The site on this type-4 uracil-DNA glycosylase from Acidobacteriota posed a problem of mixed chemistry. Its helices present a tryptophan and several aliphatic side chains among arginines and lysines, so a binder has to cover nonpolar surface while accommodating the positive charges around it.

Target sequence: MNSQGTFSFEAQEEEPTETLAQINAELLERAQMIPSLRERVFIFGEGPADARVAVVGESPGPPDIESGRPFMGPAGQMLERILGSIGLRRQDCYLTNTVKIVSTGDEMTSDILNFFTPYLHREMAVVRPRLIIAFGNTPTRALLGTKRPISQVRGEFFDYRGMTVLPTFNPAYLLRDPSKKREVWEDMKKARAFLNSP

Starting minibinder, 75 residues: MSVKRSEKKKVVKEYAERIAELTKDQVKDLTRDERIDMYMFLLEVDMNDILEANGLEESDAEELVELFREELESE

Folding the sequences together gives this model.
């Protein structure tokens, strides 16, 4: 009998088994087999592959197509300012969206989410951030598997595959409903405290 | 530069008055430092609206932040 003894690899830092480039290439290859995705423009995550903080949004906006980069529209600019309020620069974070194509609420079907969600999990497994800030319902549901609305789960820290997730409101929501601004401030204050702790 | 510091100072004073009135019931439980921290956060969230409403550009944002902090700390 081989007595290799199973050491707990979960207790030690592990090398990634793949790269972000490999994940993105596979996603594109698989998308070619799906008619509704075949001709779409994909906007992938950007930032250091070893970032301490990952930011996960819902989907790219139309301005992101022009630049080929995520979070370039008004909501993305607000998100950068929100991150700046707790000492985080855009370039120090891994920024990604749950869905990598520009889509509307009508296109945010369970089929679309089921296609993209596995790749989001793989992105997080590569980056292994200390904190994942999930901006809105879509990333929160994708990461945590919950059906609870963002209003019920925001501001709580969740364990996620050995990482920590903090859900909060989507910045696009704040553009339309300013009544949520204090709650986002409270969530960002919690994120700041978490990141400043040993 | 296109816009004078005195005009930006007026912008942040008006915003300070507006946000203080709108949030007066929401800040009762905050220390002074927490209230200033929250108001600086709110300025950032509202920045694009403030710039647009006052004919200012993104290049003006940093001075607005500086002036607003000065306004809040003088209180």
């Amino acid at each position: 009998m081989n007595s290799q003894g199973t050491f707990s690899f979960e207790a030690q830092e592990e090398e990634p088994t793949e790269t972000l480039a490999q994940i993105n290439a596979e996603l594109l290859e698989r998308a070619q087999m799906i008619p509704s995705l075949r001709e779409r423009v994909f906007i992938f995550g950007e930032g250091p592959a070893d970032a301490r903080v990952a930011v996960v949004g819902e989907s790219p906006g139309p301005p992101d197509i022009e630049s080929g980069r995520p979070f370039m529209g008004p909501a993305g600019q607000m998100l950068e300012r929100i991150l700046g309020s707790i000492g985080l620069r855009r370039q120090d974070c891994y920024l990604t969206n749950t869905v990598k194509i520009v889509s509307t609420g009508d296109e945010m079907t369970s089929d679309i989410l089921n296609f993209f969600t596995p790749y989001l999990h793989r992105e997080m497994a590569v980056v292994r951030p200390r904190l994942i800030i999930a901006f809105g319902n879509t990333p929160t549901r994708a990461l945590l598997g919950t059906k609870r609305p963002i209003s019920q789960v925001r501001g709580e820290f969740f364990d996620y595959r050995g990482m920590t997730v903090l859900p909060t409101f989507n910045p696009a929501y704040l553009l339309r409903d300013p009544s949520k601004k204090r709650e986002v401030w409270e969530d960002m204050k919690k994120a700041r405290a978490f990141l400043n702790s040993p | 530069m296109s816009v004078k510091r005195s005009e930006k100072k007026k912008v942040v004073k008006e915003y300070a008055e507006r946000i203080a009135e709108l949030t007066k019931d929401q800040v009762k439980d905050l220390t002074r430092d927490e209230r200033i921290d929250m108001y600086m956060f709110l300025l950032e969230v509202d920045m694009n609206d403030i710039l647009e409403a006052n004919g200012l550009e993104e290049s003006d944002a940093e001075e607005l932040v500086e002036l607003f902090r000065e306004e809040l700390e003088s209180e």

Nothing here was measured; every structure and every effect on binding is a prediction.

In the starting model, the binder's second helix formed most of the interface. Its M38 and F41 lay against target W185, and its V45 reached target M78 and I82. Around them, binder carboxylates paired with target charges: D29 with R182, D37 with R192, D46 with K181, and E44 and E58 with R81.

## Trial 1: position 38

The mutation M to F at position 38, in helix 2, was predicted to stabilize the complex. The methionine had rested against target R182 and W185, and the phenylalanine kept the same partners. A flat, rigid ring probably fits against an indole and an arginine better than a flexible thioether does. This variant became the current lead.

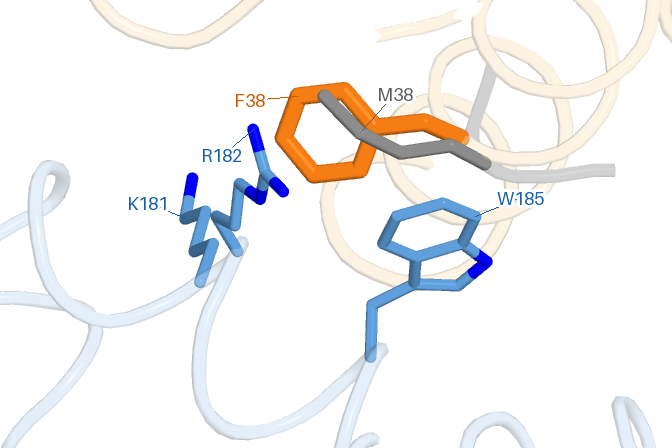
M to F at position 38, with the old side chain gray, the new one orange, and target K181, R182 and W185 blue. Throughout, dashed lines are the polar contacts of just the one model drawn; a bond that most other predictions lack is treated as absent in the text.

## Trial 2: position 44

Changing E to D at position 44, also in helix 2, left predicted affinity about the same. The glutamate had formed a salt bridge with target R81, whereas the shorter aspartate only grazed R81 and S85. That ion pair apparently contributed little, perhaps because binder E58 also engaged the arginine. The current lead stood.

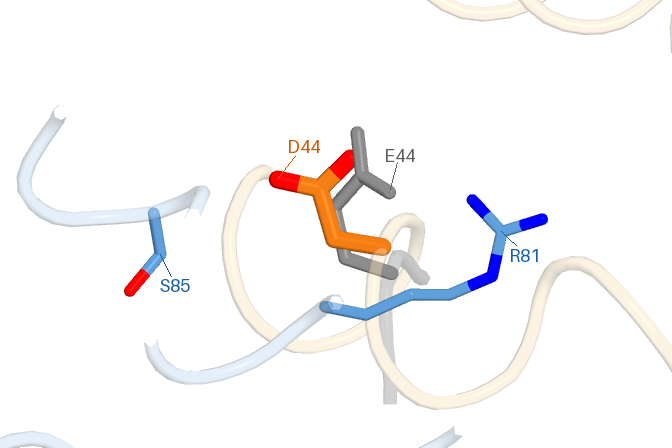
E to D at position 44, beside target R81 and S85.

## Trial 3: position 29

D to S at position 29 made no appreciable difference to predicted affinity and was not kept. In the loop before helix 2, the aspartate's salt bridge with target R182 gave way to a marginal contact. Exposed ion pairs often repay little more than the cost of shedding water, which may have been the case here.

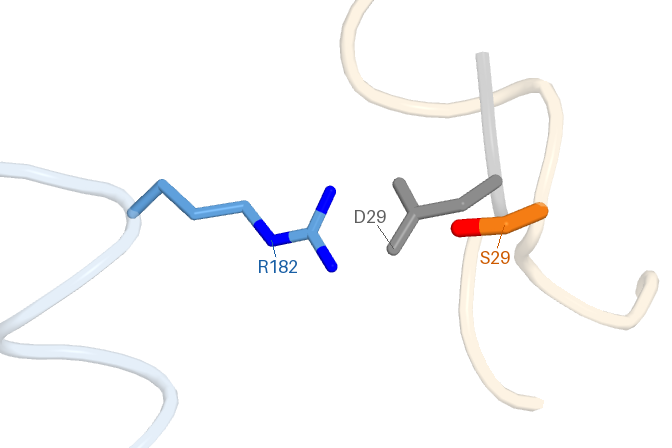
D to S at position 29, near target R182.

## Trial 4: position 37

With D to F at position 37, predicted affinity was lower, so the aspartate stayed. It had both leaned on target W185 and hydrogen-bonded to it. The phenylalanine lay against W185, K189 and R192, while binder E34 picked up contact with W185 and a salt bridge to K189. These gains seemingly could not make up for removing a hydrogen bond and a negative charge from a basic corner of the site.

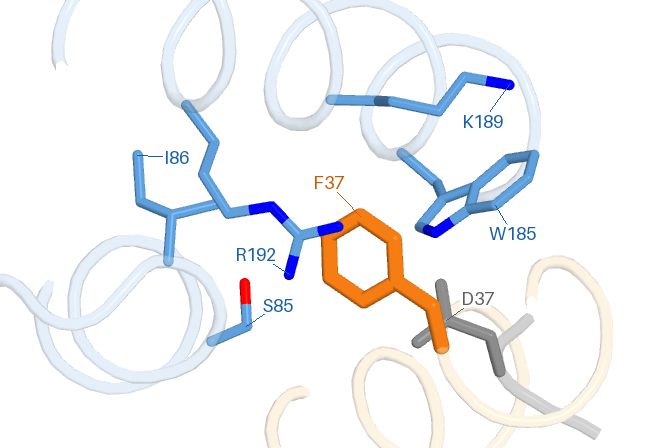
D to F at position 37, among target S85, I86, W185, K189 and R192.

## Trial 5: positions 34, 38 and 49

Together, E to D at position 34, F to I at position 38 and D to E at position 49 were predicted to destabilize the complex. Residue 34 went from skimming target W185 to resting on it and pairing with K189. I38 retained the ring's partners, target R182 and W185, and residue 49 had no persistent contact in either form. Losing the aromatic ring was a plausible cause, but this trial could not separate the three helix 2 mutations, and none was kept.

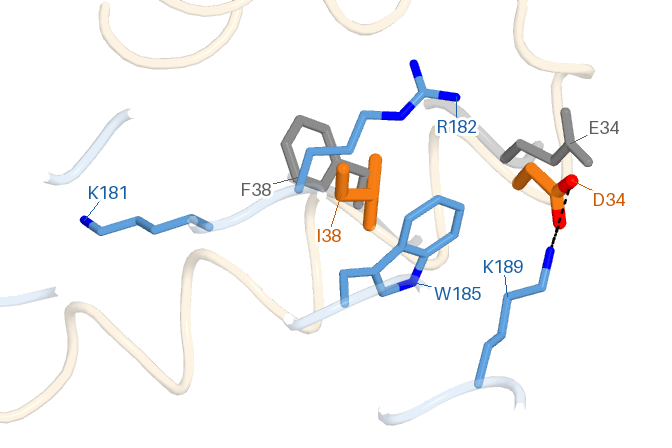
F to I at position 38 and E to D at position 34, with target K181, R182, W185 and K189.

## Trial 6: position 38

On its own, F to I at position 38 gave a far lower predicted affinity than the current lead, which kept F38. Isoleucine still touched target R182 and W185, and binder E34 gained a salt bridge to K189. Since methionine, phenylalanine and isoleucine all had the same neighbours, shape was the likely difference: a short, branched side chain cannot offer the broad face of a ring. The milder loss in trial 5 suggested that its other mutations had partly compensated.

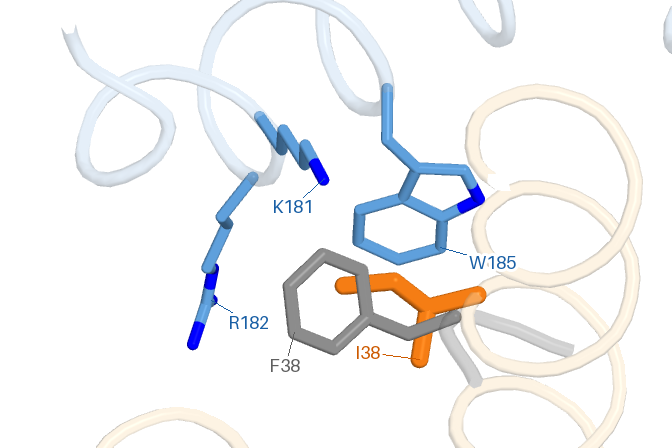
F to I at position 38, against target K181, R182 and W185.

## Trial 7: position 61

Predicted affinity was higher with A to V at position 61, in helix 3. Both residues made only glancing contact with target R81, and binder E44 lost its salt bridge to that arginine, so the contacts did not explain the gain. Valine may have improved packing within the binder. The current lead now carried F38 and V61.

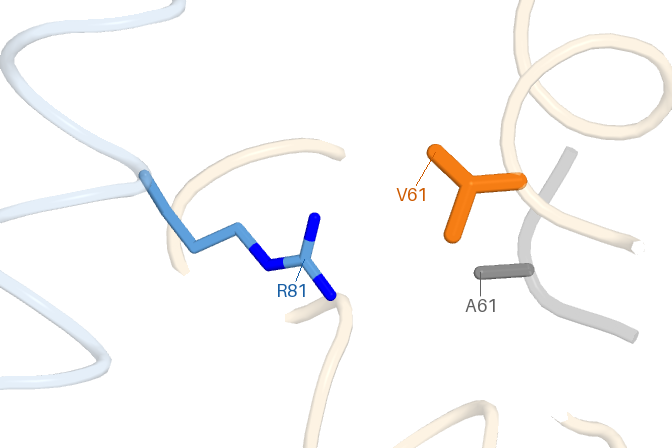
A to V at position 61, near target R81.

## Trial 8: position 42

L to Q at position 42 was predicted to destabilize the complex, and the leucine was retained. Either side chain extended from helix 2 to lie against target K181. A lysine has a long hydrocarbon stem beneath its charge, and leucine was probably a better partner for that stem than a polar amide.

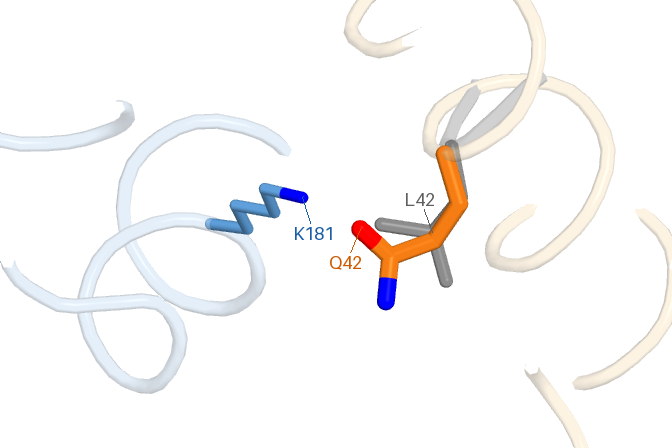
L to Q at position 42, alongside target K181.

## Trial 9: position 28

After K to L at position 28, predicted affinity was essentially unchanged, as was the current lead. This loop position made no lasting contact with the target as either lysine or leucine. Removing a positive charge might be expected to help against a basic site, but this one presumably sat too far away.

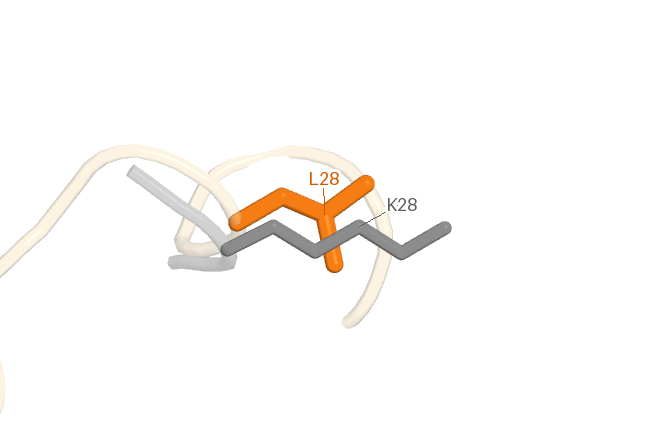
K to L at position 28, with no target residue close enough to draw.

## Trial 10: positions 38, 45 and 47

Combining F to M at position 38, V to L at position 45 and M to I at position 47 was predicted to destabilize the complex severely, and the set was dropped. M38 stayed on target R182 and W185, L45 added I82 to the valine's contacts with M78 and K181, and I47 remained against R81. Binder N48 lost a hydrogen bond it had been making to R81. Reversing trial 1 probably cost something, although the share of each mutation was unresolved.

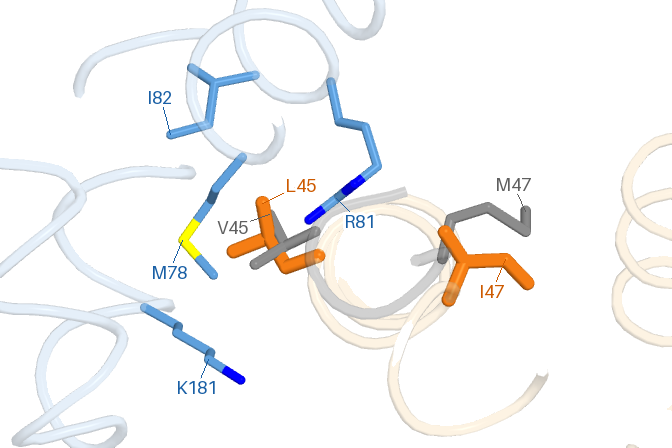
V to L at position 45 and M to I at position 47, with target M78, R81, I82 and K181.

## Trial 11: positions 37, 42 and 61

With D to N at position 37, L to R at position 42 and V to I at position 61, predicted affinity was far lower, and the current lead stood. The variant could not be placed reliably on the target, so its contacts were unknown. In the current lead, D37 engaged target W185 and R192, L42 lay on K181, and V61 brushed R81. Neutralizing an acid and putting an arginine beside a lysine could both be unfavorable on this surface, but neither was tested alone.

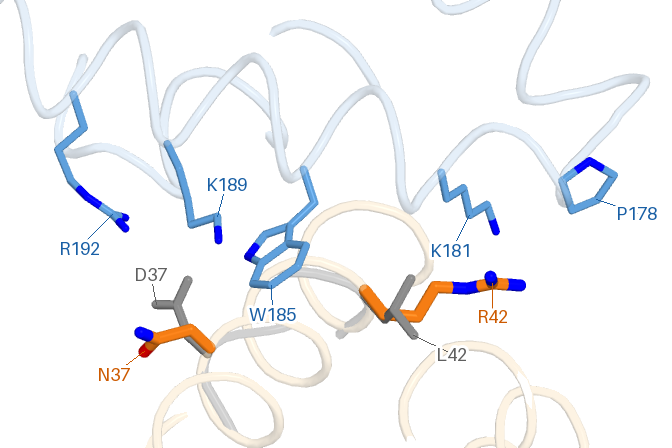
D to N at position 37 and L to R at position 42, laid onto the earlier design's pose, with target P178, K181, W185, K189 and R192.

## Trial 12: positions 28, 44 and 45

K to L at position 28, E to A at position 44 and V to A at position 45 together left predicted affinity roughly level and were not adopted. Residue 28 again had no stable partner. Residue 44 exchanged target S85 for R81, and residue 45, previously against M78 and K181, now just reached M78 and I82. Binder F41 lost S85 and gained K181, a rearrangement that may have offset the smaller side chain at 45.

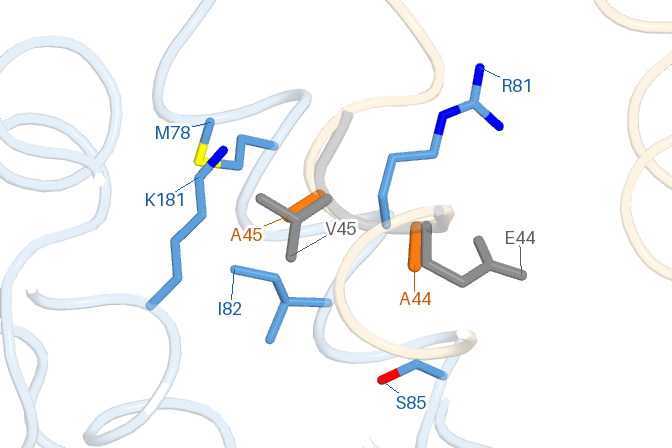
V to A at position 45 and E to A at position 44, with target M78, R81, I82, S85 and K181.

## Trial 13: position 44

Taken alone, E to A at position 44 was predicted to be about neutral, leaving the current lead in place. Residue 44 again switched from target S85 to R81, binder F41 again traded S85 for K181, and binder V45 gained I82. The change at F41 therefore did not require the mutation at 45. As in trial 2, the glutamate appeared dispensable.

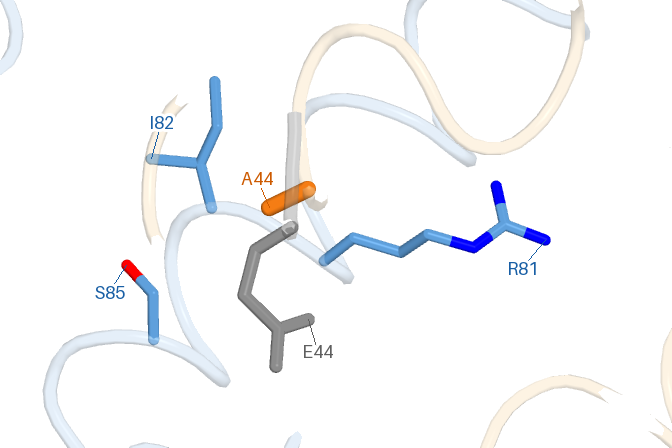
E to A at position 44, beside target R81, I82 and S85.

## Trial 14: positions 47, 48 and 58

M to W at position 47, N to W at position 48 and E to D at position 58 lowered predicted affinity sharply and were discarded. W47 lay on target R81 as the methionine had. W48 reached target P74 but gave up the asparagine's hydrogen bonds to Q77 and R81, while shortening residue 58, in helix 3, removed its salt bridge to R81. Stripping polar partners from that arginine was one likely cause, and the bulk of the tryptophans another.

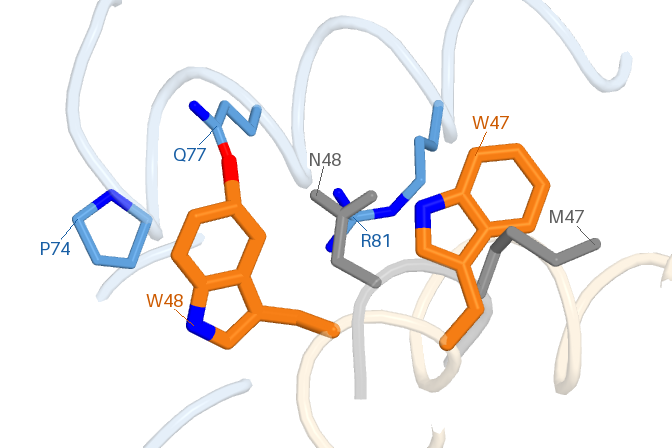
N to W at position 48 and M to W at position 47, with target P74, Q77 and R81.

## Trial 15: positions 1, 44 and 48

The combination of M to S at position 1, E to I at position 44 and N to D at position 48 was predicted to stabilize the complex and became the current lead. Residue 1 had no sustained contact before or after. I44 lay against target R81 as well as the glutamate's partner S85, and D48 replaced hydrogen bonds to Q77 and R81 with a salt bridge to R81. Elsewhere, binder D37 lost its ion pair with R192, and F41 lost contact with I82. Nonpolar cover for the stem of R81 and a carboxylate for its tip would make chemical sense, though no single mutation could be credited.

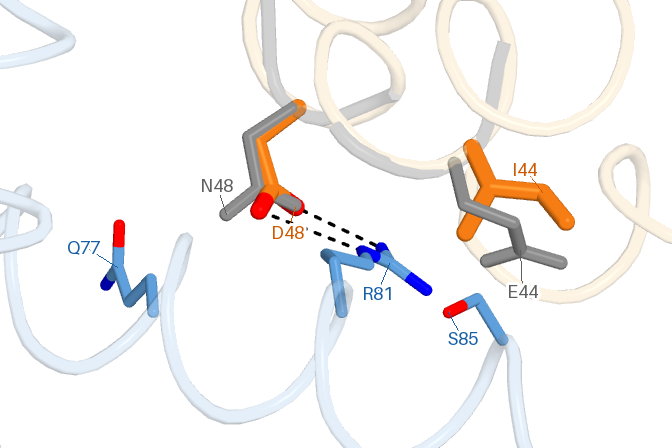
N to D at position 48 and E to I at position 44, with target Q77, R81 and S85.

## What the target asks of a binder

The best design came from trial 15 and differed from the start by S1, F38, I44, D48 and V61. Its predicted affinity was far higher than the starting design's, and its interface was modelled with confidence.

Final sequence: SSVKRSEKKKVVKEYAERIAELTKDQVKDLTRDERIDFYMFLLIVDMDDILEANGLEESDVEELVELFREELESE

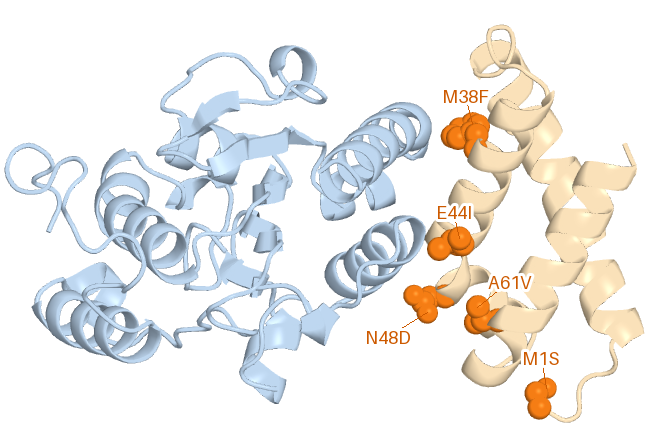
The final complex, with the target pale blue, the binder pale orange and the side chains that differ from the start as orange spheres.

The predictions favored a helix with a nonpolar face bordered by acids. The clearest preferences were an aromatic ring at binder position 38 against target R182 and W185, leucine at 42 along K181, and a hydrogen-bonding aspartate at 37 beside W185. Binder F41, on target V184 and W185, and D46, paired with K181, also lay in the interface but were never varied.

Around target R81, the favored arrangement combined hydrophobic residues at binder positions 44 and 47 with carboxylates at 48 and 58, although that evidence came from grouped mutations. Valine was preferred to alanine at 61 for reasons the contacts left open. Positions 28 and 29 tolerated the substitutions tried, and 44 did not need a charge.

The predictions argued against isoleucine at 38, glutamine at 42 and phenylalanine at 37. Less directly, they also disfavored making the binding face more positive or depriving R81 of its polar partners.